# Mutating a nanobody against an archaeal pyridoxamine 5'-phosphate oxidase domain protein

The surface covered by the binder in this study is a patchwork of strand, helix and loop, with aliphatic and aromatic side chains set among charged ones. It belongs to a pyridoxamine 5'-phosphate oxidase N-terminal domain-containing protein from Archaea.

Target sequence: MCRFATSSRTGEPHVVPVSYVWQEGLVYVVTDYKTRKLRNLRENPHAAILVDRPSTRPGILISGPVQLIEKGEEYRNIYNMFHKRLSWVRGDPWKEGEAPFVKMTPSFKASWGLGR

Starting nanobody (VHH): DVQLVESGGGLVQAGGSLRVSCAASGRSLSRYAMGWFRQAPGKEREFVAAIRWRSGSTYYADSVKGRFTISRDSAKNTVYLQMNSLKPEDTAVYYCAAAMVFGDAVTEYLLANGYWGQGTQVTVSS

The predicted pose of the binder on its target:
Amino acid sequence: MCRFATSSRTGEPHVVPVSYVWQEGLVYVVTDYKTRKLRNLRENPHAAILVDRPSTRPGILISGPVQLIEKGEEYRNIYNMFHKRLSWVRGDPWKEGEAPFVKMTPSFKASWGLGR
Amino acid sequence: DVQLVESGGGLVQAGGSLRVSCAASGRSLSRYAMGWFRQAPGKEREFVAAIRWRSGSTYYADSVKGRFTISRDSAKNTVYLQMNSLKPEDTAVYYCAAAMVFGDAVTEYLLANGYWGQGTQVTVSS
Repeated sequence: MCRFATSSRTGEPHVVPVSYVWQEGLVYVVTDYKTRKLRNLRENPHAAILVDRPSTRPGILISGPVQLIEKGEEYRNIYNMFHKRLSWVRGDPWKEGEAPFVKMTPSFKASWGLGR
Repeated sequence: DVQLVESGGGLVQAGGSLRVSCAASGRSLSRYAMGWFRQAPGKEREFVAAIRWRSGSTYYADSVKGRFTISRDSAKNTVYLQMNSLKPEDTAVYYCAAAMVFGDAVTEYLLANGYWGQGTQVTVSS
């Protein structure tokens, strides 16, 4: 679970929790078509995520441009990645066309507290 | 689009019971959770109860456990909140919410990503 930030064309901020997958330098999020975060991304295709843990204090901040992936082979590849990596997906699967994926290409990354 | 219409609010004496309903239209609910939030004057909107549509799993705020029961009728696309042993503190506008849930954090998805109804007033007199 991470905090997912978007903004409208005029800069009105919106922050919500989402599930995510990190794979090969890219961040993937799944959402519903009729959400404020998706409306924001259609107007302003930039996002940020914050991943932190209450008990250990490490954090990762990532931001960058996004693409919406709604169908096709790329959609199915992302879905398979979610299905393999996240147990809640295997317990509650969905079909292509029911929800878009957000693909974020990081242009800024910062982390803290990741030492061993 | 999901449209939500609440009904069943009203005035009830403390210790009494009331059932509120929320009818959903516009889409299949199979991947949705539906639930109830409430807001008393001068207070923030707070979670009351939720149900996952497909599994039937239920979630309750501590303040209502044992007194309130959430249920669903799949044929009518309707969720119900049965409120028993009502207290004056339960007085609020009750809002129905529905969201597709992608993970385990049902309450957060409803609050952050939900479709909302216009609310129904529940007033508990002493």

The target's strands contribute the nonpolar V16, P17, V18 and V30, and its helices K37, W88 and G91. Loops supply M1, S19, T31, K34, P93, W94 and A99, along with the acidic D32, D92 and E98.

Numbering is sequential along each chain and follows no antibody scheme. At each step, a script mutates the current lead, the best design so far. All structures here are modeled, so every effect on binding is a prediction rather than a measurement.

## Step 1: R27K and R54Y

Together, R27K in the binder's CDR1 and R54Y in its CDR2 are predicted to be neutral. One keeps a positive charge and the other trades it for an aromatic ring. Neither this variant nor the starting design can be placed reliably on the target, and the starting design remains the current lead.

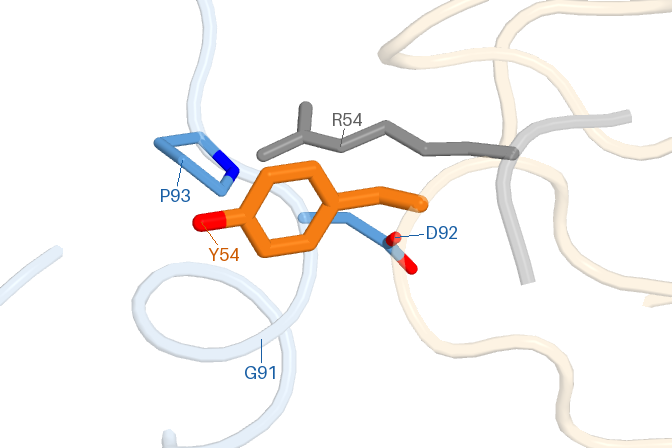
R54Y near target G91, D92 and P93, with the old side chain in gray, the new one in orange and target residues in blue. Throughout, dashed lines are the polar contacts of just the one model drawn; the description keeps to bonds found in a majority of the models.

## Step 2: A112Q and N113Y

Computed binding stays about level with A112Q and N113Y. Both enlarge CDR3 side chains, but the nanobody's placement remains uncertain, and neither is kept.

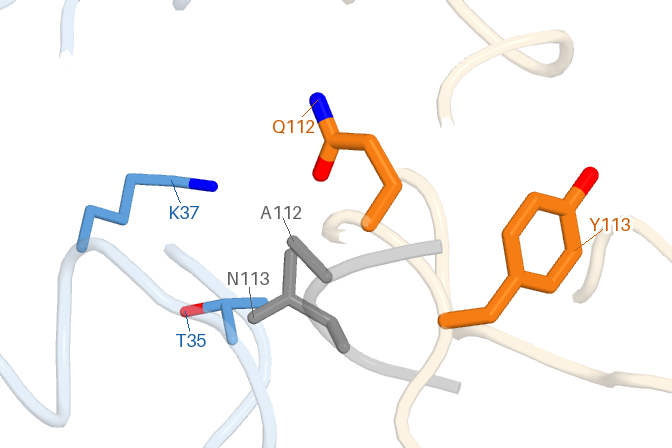
A112Q and N113Y near target T35 and K37, with the old binder laid onto the new pose.

## Step 3: Y115F

Y115F comes out roughly even with the current lead in the prediction. Removing this CDR3 hydroxyl leaves the binding mode unresolved, and the tyrosine stays.

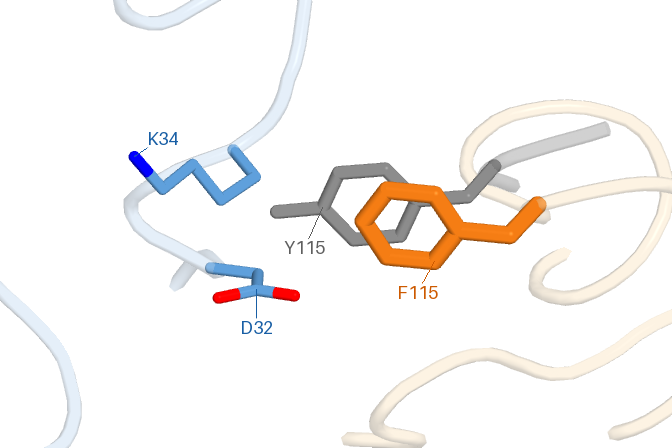
Y115F beside target D32 and K34.

## Step 4: R31H

The CDR1 mutation R31H is predicted to be neutral. A compact, mostly uncharged ring replaces a long cation, still with no dependable interface to interpret. The starting design is retained.

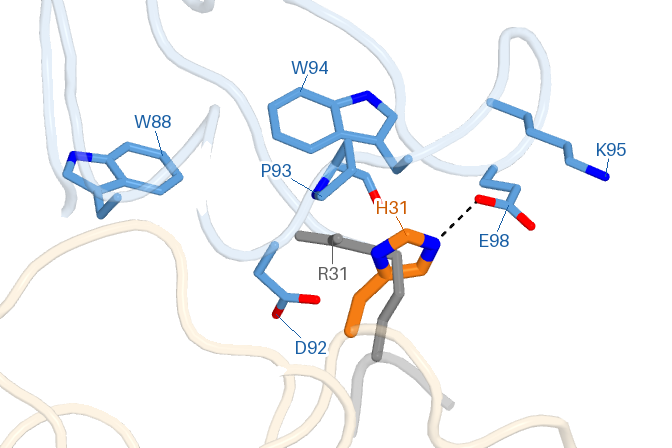
R31H with target W88, D92, W94 and E98.

## Step 5: G103S

With G103S in CDR3, computed binding goes up sharply, and the variant becomes the current lead. The nanobody now adopts a well-defined position, in which S103 just grazes target M1, S19 and W88. Such light contact hardly explains so large a gain. Serine restricts the backbone more than glycine does, so it may favor a loop shape that fits the site.

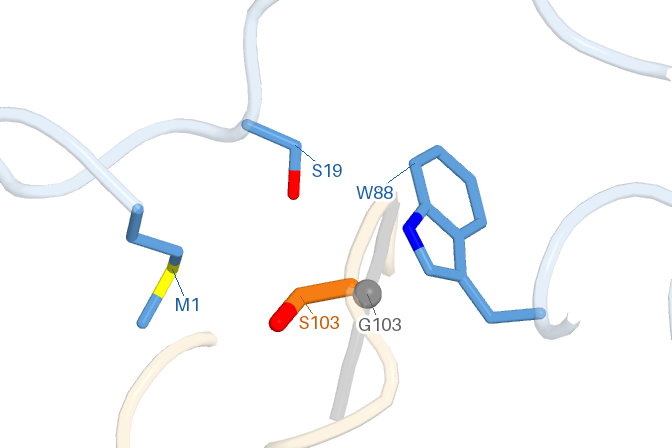
G103S near target M1, S19 and W88.

## Step 6: S55L

S55L in CDR2 comes out ahead in the prediction and is carried forward. The serine makes no consistent contact with the target, whereas the longer leucine rests against target D92. Leucine cannot pair with that charge, so any direct benefit probably comes from covering more surface.

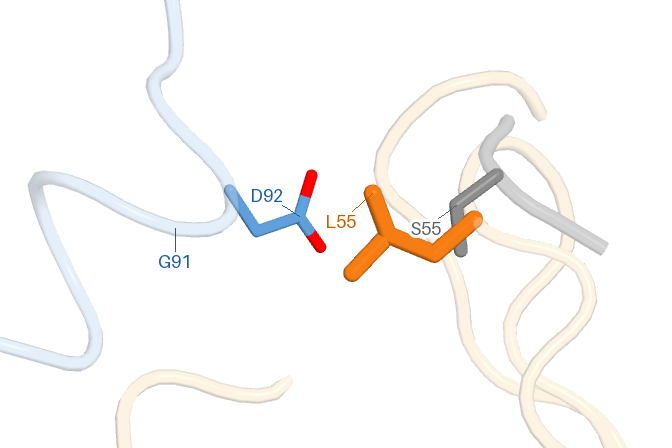
S55L beside target G91 and D92.

## Step 7: R31H and M100W

The variant with R31H and M100W is expected to be a stronger binder, and both mutations join the current lead. In CDR3, M100 lies against target D32 alone, while W100 also reaches W94, E98 and A99. Binder position 31 gives up its salt bridge and packing with target D92, but histidine still hydrogen-bonds to that residue and leans on W94. Elsewhere, binder F102 gains packing against target D32, and binder Y115 loses it against K34.

The broad indole is a plausible source of the gain. However, R31H alone has been tested only in a design with no settled pose, so the credit cannot be divided.

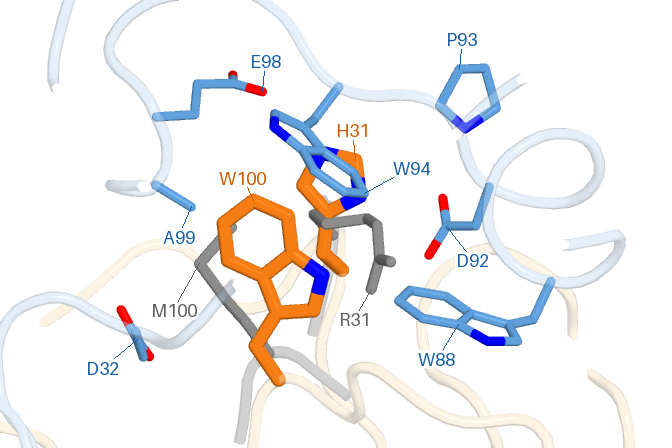
R31H and M100W among target D32, D92, W94, E98 and A99.

## Step 8: F102P and N113E

F102P with N113E, both in CDR3, is predicted to be strongly deleterious, and the pair is discarded. Binder F102 nestles among target V30, T31, D32, W88, W94 and A99. Proline keeps a backbone hydrogen bond to S19 but packs only against V18 and V30.

Binder N113 touches target V16 and hydrogen-bonds to K37 and the P17 backbone. Glutamate loses the P17 bond but adds contacts, including a salt bridge with K37. Losing the aromatic ring may outweigh these additions, although either mutation could contribute.

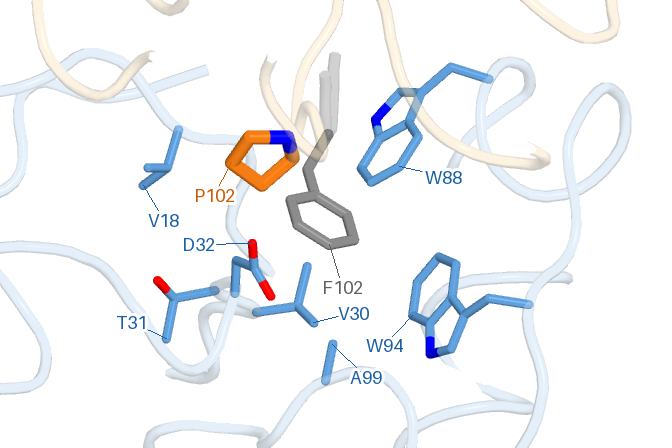
F102P among target V18, V30, T31, D32, W88, W94 and A99.

## Step 9: Y109D

Computed binding goes down steeply with Y109D in CDR3, so the tyrosine stays. It lightly brushes target M1, P17, V18, V30 and K37, whereas aspartate grazes only P17. Binder N113 also loses its hold on V16 and the P17 backbone, and gains elsewhere, including a salt bridge from binder D1 to target K34, do not compensate. The ring probably fills space over this largely nonpolar patch and supports its own loop, tasks for which a short, charged side chain is ill suited.

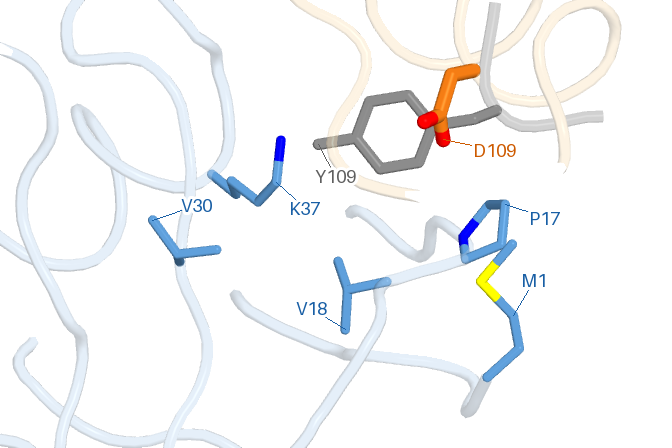
Y109D with target M1, P17, V18, V30 and K37.

## Step 10: R54E and F102L

The combination of R54E and F102L comes out behind in the prediction and is dropped. Binder R54 forms a salt bridge with target D92, while the like-charged glutamate finds no lasting contact. Leucine at 102 still meets target V30, T31, W88 and W94, but loses D32, A99 and the backbone hydrogen bond to S19. Binder N113 also slips off V16. Partial retention of nonpolar packing may be why this setback is milder than that of step 8, though both involve paired mutations.

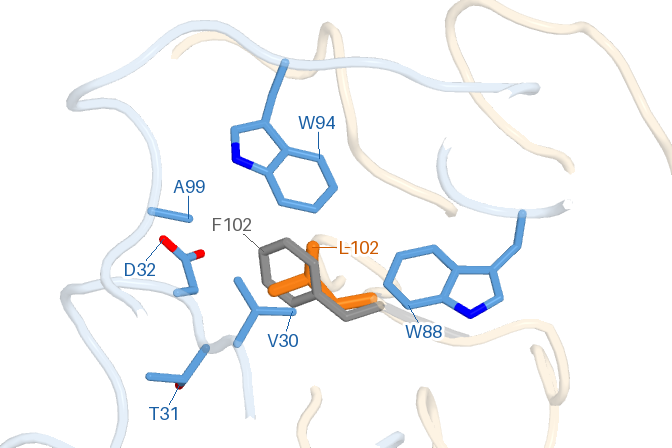
F102L among target V30, T31, D32, W88, W94 and A99.

## Step 11: Y32F and L111R

Y32F in CDR1 and L111R in CDR3 are jointly predicted to be beneficial, and both enter the current lead. Binder Y32 hydrogen-bonds to target D32, which phenylalanine merely skims. Position 111 makes no persistent target contact as either leucine or arginine. The contacts do not explain this gain.

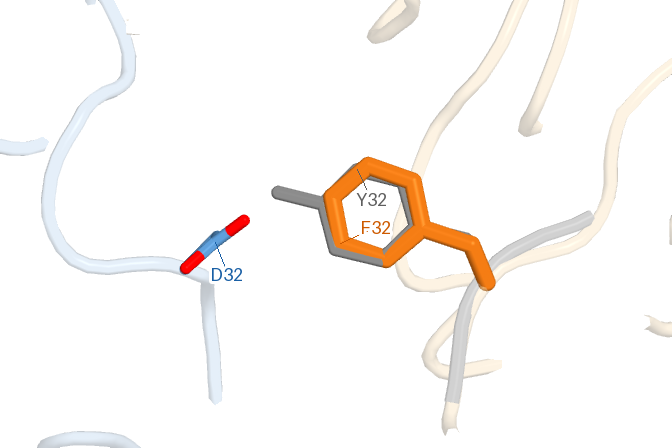
Binder Y32F beside target D32.

## Step 12: T107I

T107I leaves computed binding essentially unchanged and is not kept. Neither side chain at this CDR3 position engages the target consistently, so the added hydrophobic surface apparently has no partner.

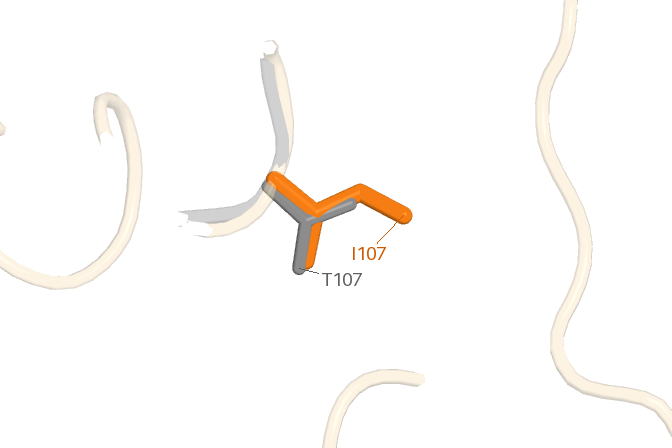
T107I, with no target residue close enough to be drawn.

## Step 13: R52S

R52S in CDR2 is predicted to be neutral, and the current lead stands. Arginine only brushes target D92, and serine has no stable contact. Binder L55 also loses its packing against D92, which suggests that this contact is dispensable here.

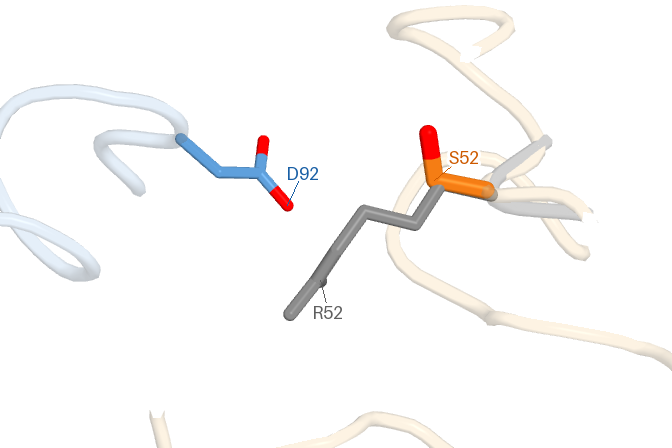
R52S near target D92.

## Step 14: Y109I and N113G

A nanobody carrying Y109I and N113G is expected to be a much weaker binder and is set aside. Isoleucine loses the tyrosine's light contacts, and glycine forfeits the packing against target V16 and the hydrogen bonds to P17 and K37. Among other shifts, binder E108 comes away from target M1 and P17. This stretch of CDR3 seems to loosen as a whole, though neither mutation can be singled out.

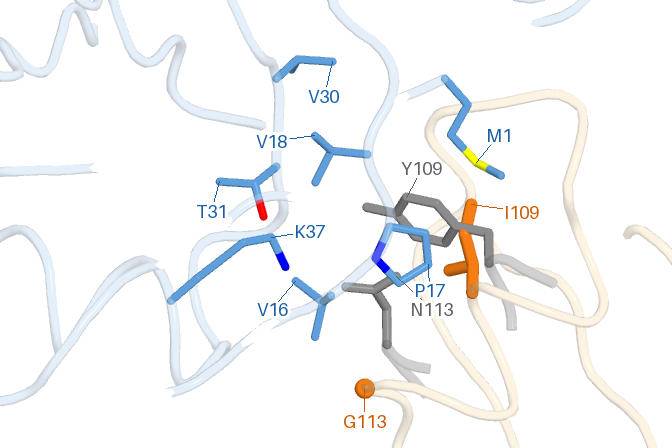
Y109I and N113G with target M1, V16, P17, V18, V30 and K37.

## Step 15: S28T

In the prediction, S28T comes out about level with the current lead and is not adopted. It adds a methyl group at a CDR1 position that has no regular contact with the target before or after.

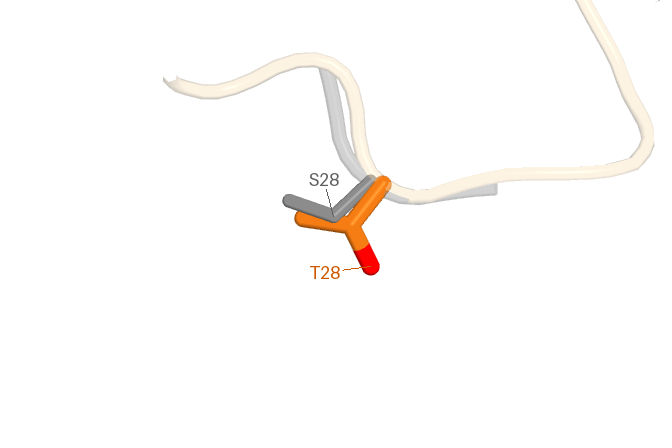
S28T, with no target residue near enough to be shown.

## Step 16: S103P and A105P

With S103P and A105P in CDR3, computed binding goes down markedly, and neither is retained. In the current lead, S103 hydrogen-bonds to target S19, and A105 grazes target M1. With the prolines, the nanobody can no longer be placed reliably. Proline removes the serine hydroxyl and constrains the backbone at both positions, which may rule out the loop shape that fits.

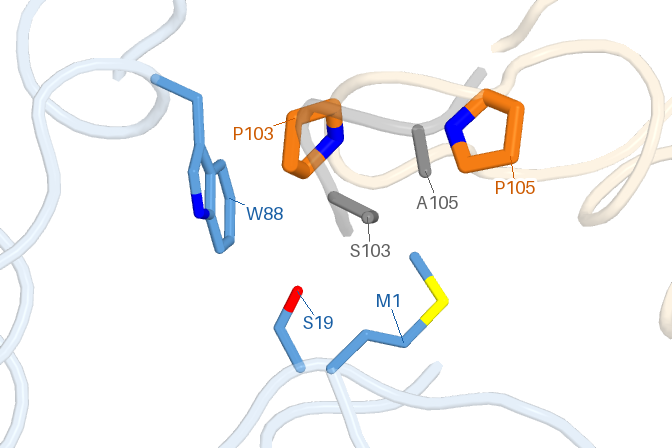
S103P and A105P near target M1, S19 and W88.

## Step 17: L55I and Y109S

L55I with Y109S comes out far behind in the prediction and is discarded. Isoleucine at 55 exchanges packing against target D92 for a faint touch on G91. Serine at 109 loses the tyrosine's contacts, and binder N113 again releases target V16 and the P17 backbone. The resemblance to Y109D points to position 109, although L55I may add to the loss.

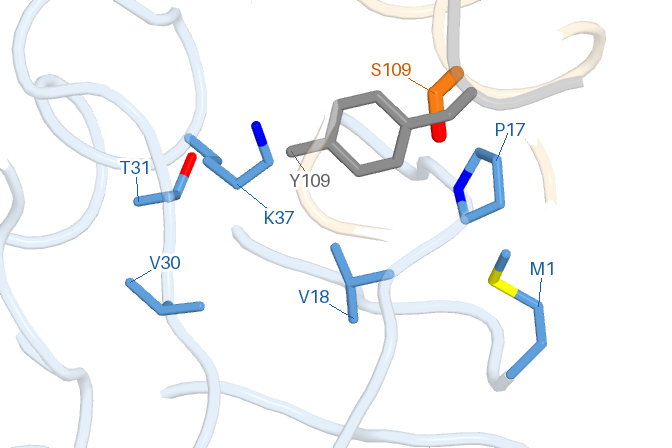
Y109S with target M1, P17, V18, V30, T31 and K37.

## Step 18: S103Y and A112Q

Together, S103Y and A112Q are predicted to be highly deleterious, leaving the current lead in place. Tyrosine at 103 lies against target M1 but lacks the hydrogen bond to S19. Binder A112 fits against target V16 and P17, whereas glutamine keeps only P17, and binder E108 loses its packing against M1 and P17. Extra bulk at either position may displace a closely fitting loop.

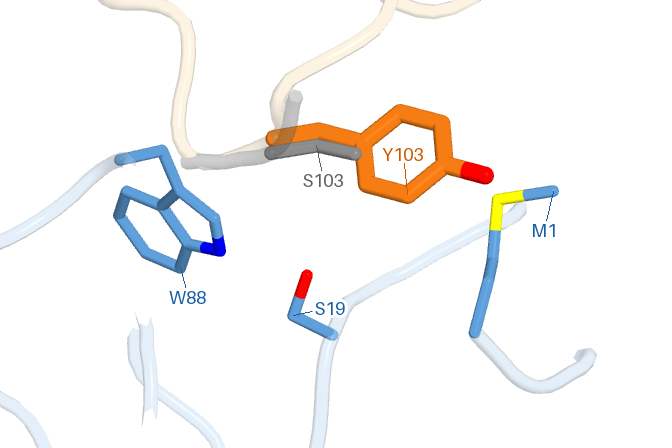
S103Y near target M1, S19 and W88.

## The resulting design

The best design overall is the one from step 11, which carries R31H, Y32F, S55L, M100W, G103S and L111R. It is expected to be a far stronger binder than the starting nanobody, and its interface is modeled with confidence.

Final sequence: DVQLVESGGGLVQAGGSLRVSCAASGRSLSHFAMGWFRQAPGKEREFVAAIRWRLGSTYYADSVKGRFTISRDSAKNTVYLQMNSLKPEDTAVYYCAAAWVFSDAVTEYLRANGYWGQGTQVTVSS

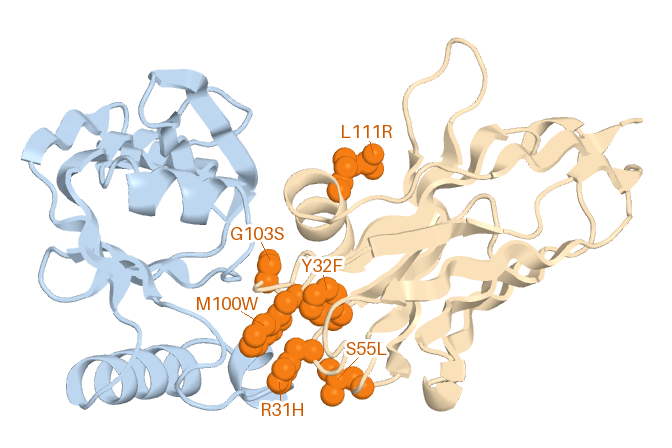
The whole final complex, with the target in pale blue, the binder in pale orange and side chains that differ from the start as orange spheres.

## What this target wants from a binder

The predictions favor an interface carried mainly by CDR3, with aromatic side chains at 100, 102 and 109. Binder W100 covers target D32, W94, E98 and A99, while F102 sits among V30, W88, W94 and their neighbors. Y109 matters despite its light contacts, as Y109D alone shows.

Small side chains are favored between and beyond these rings: serine at 103 to hydrogen-bond with target S19, alanine at 112 against V16 and P17, and asparagine at 113 to link the P17 backbone and K37. Serine's advantage over glycine is established by a single mutation, whereas the preferences at 100, 102, 112 and 113 rest on paired ones.

Around this core, the modeled interface meets the target's acids with cations and hydrogen-bond donors: binder R27 with target D32, R54 with D92, and H31 with D92 and E98. Leucine is favored over serine at 55.

The predictions argue against shrinking the rings at 102 or 109 and, on evidence from pairs, against prolines at 102, 103 or 105, bulk at 103 or 112, glycine or glutamate at 113, and a negative charge at 54.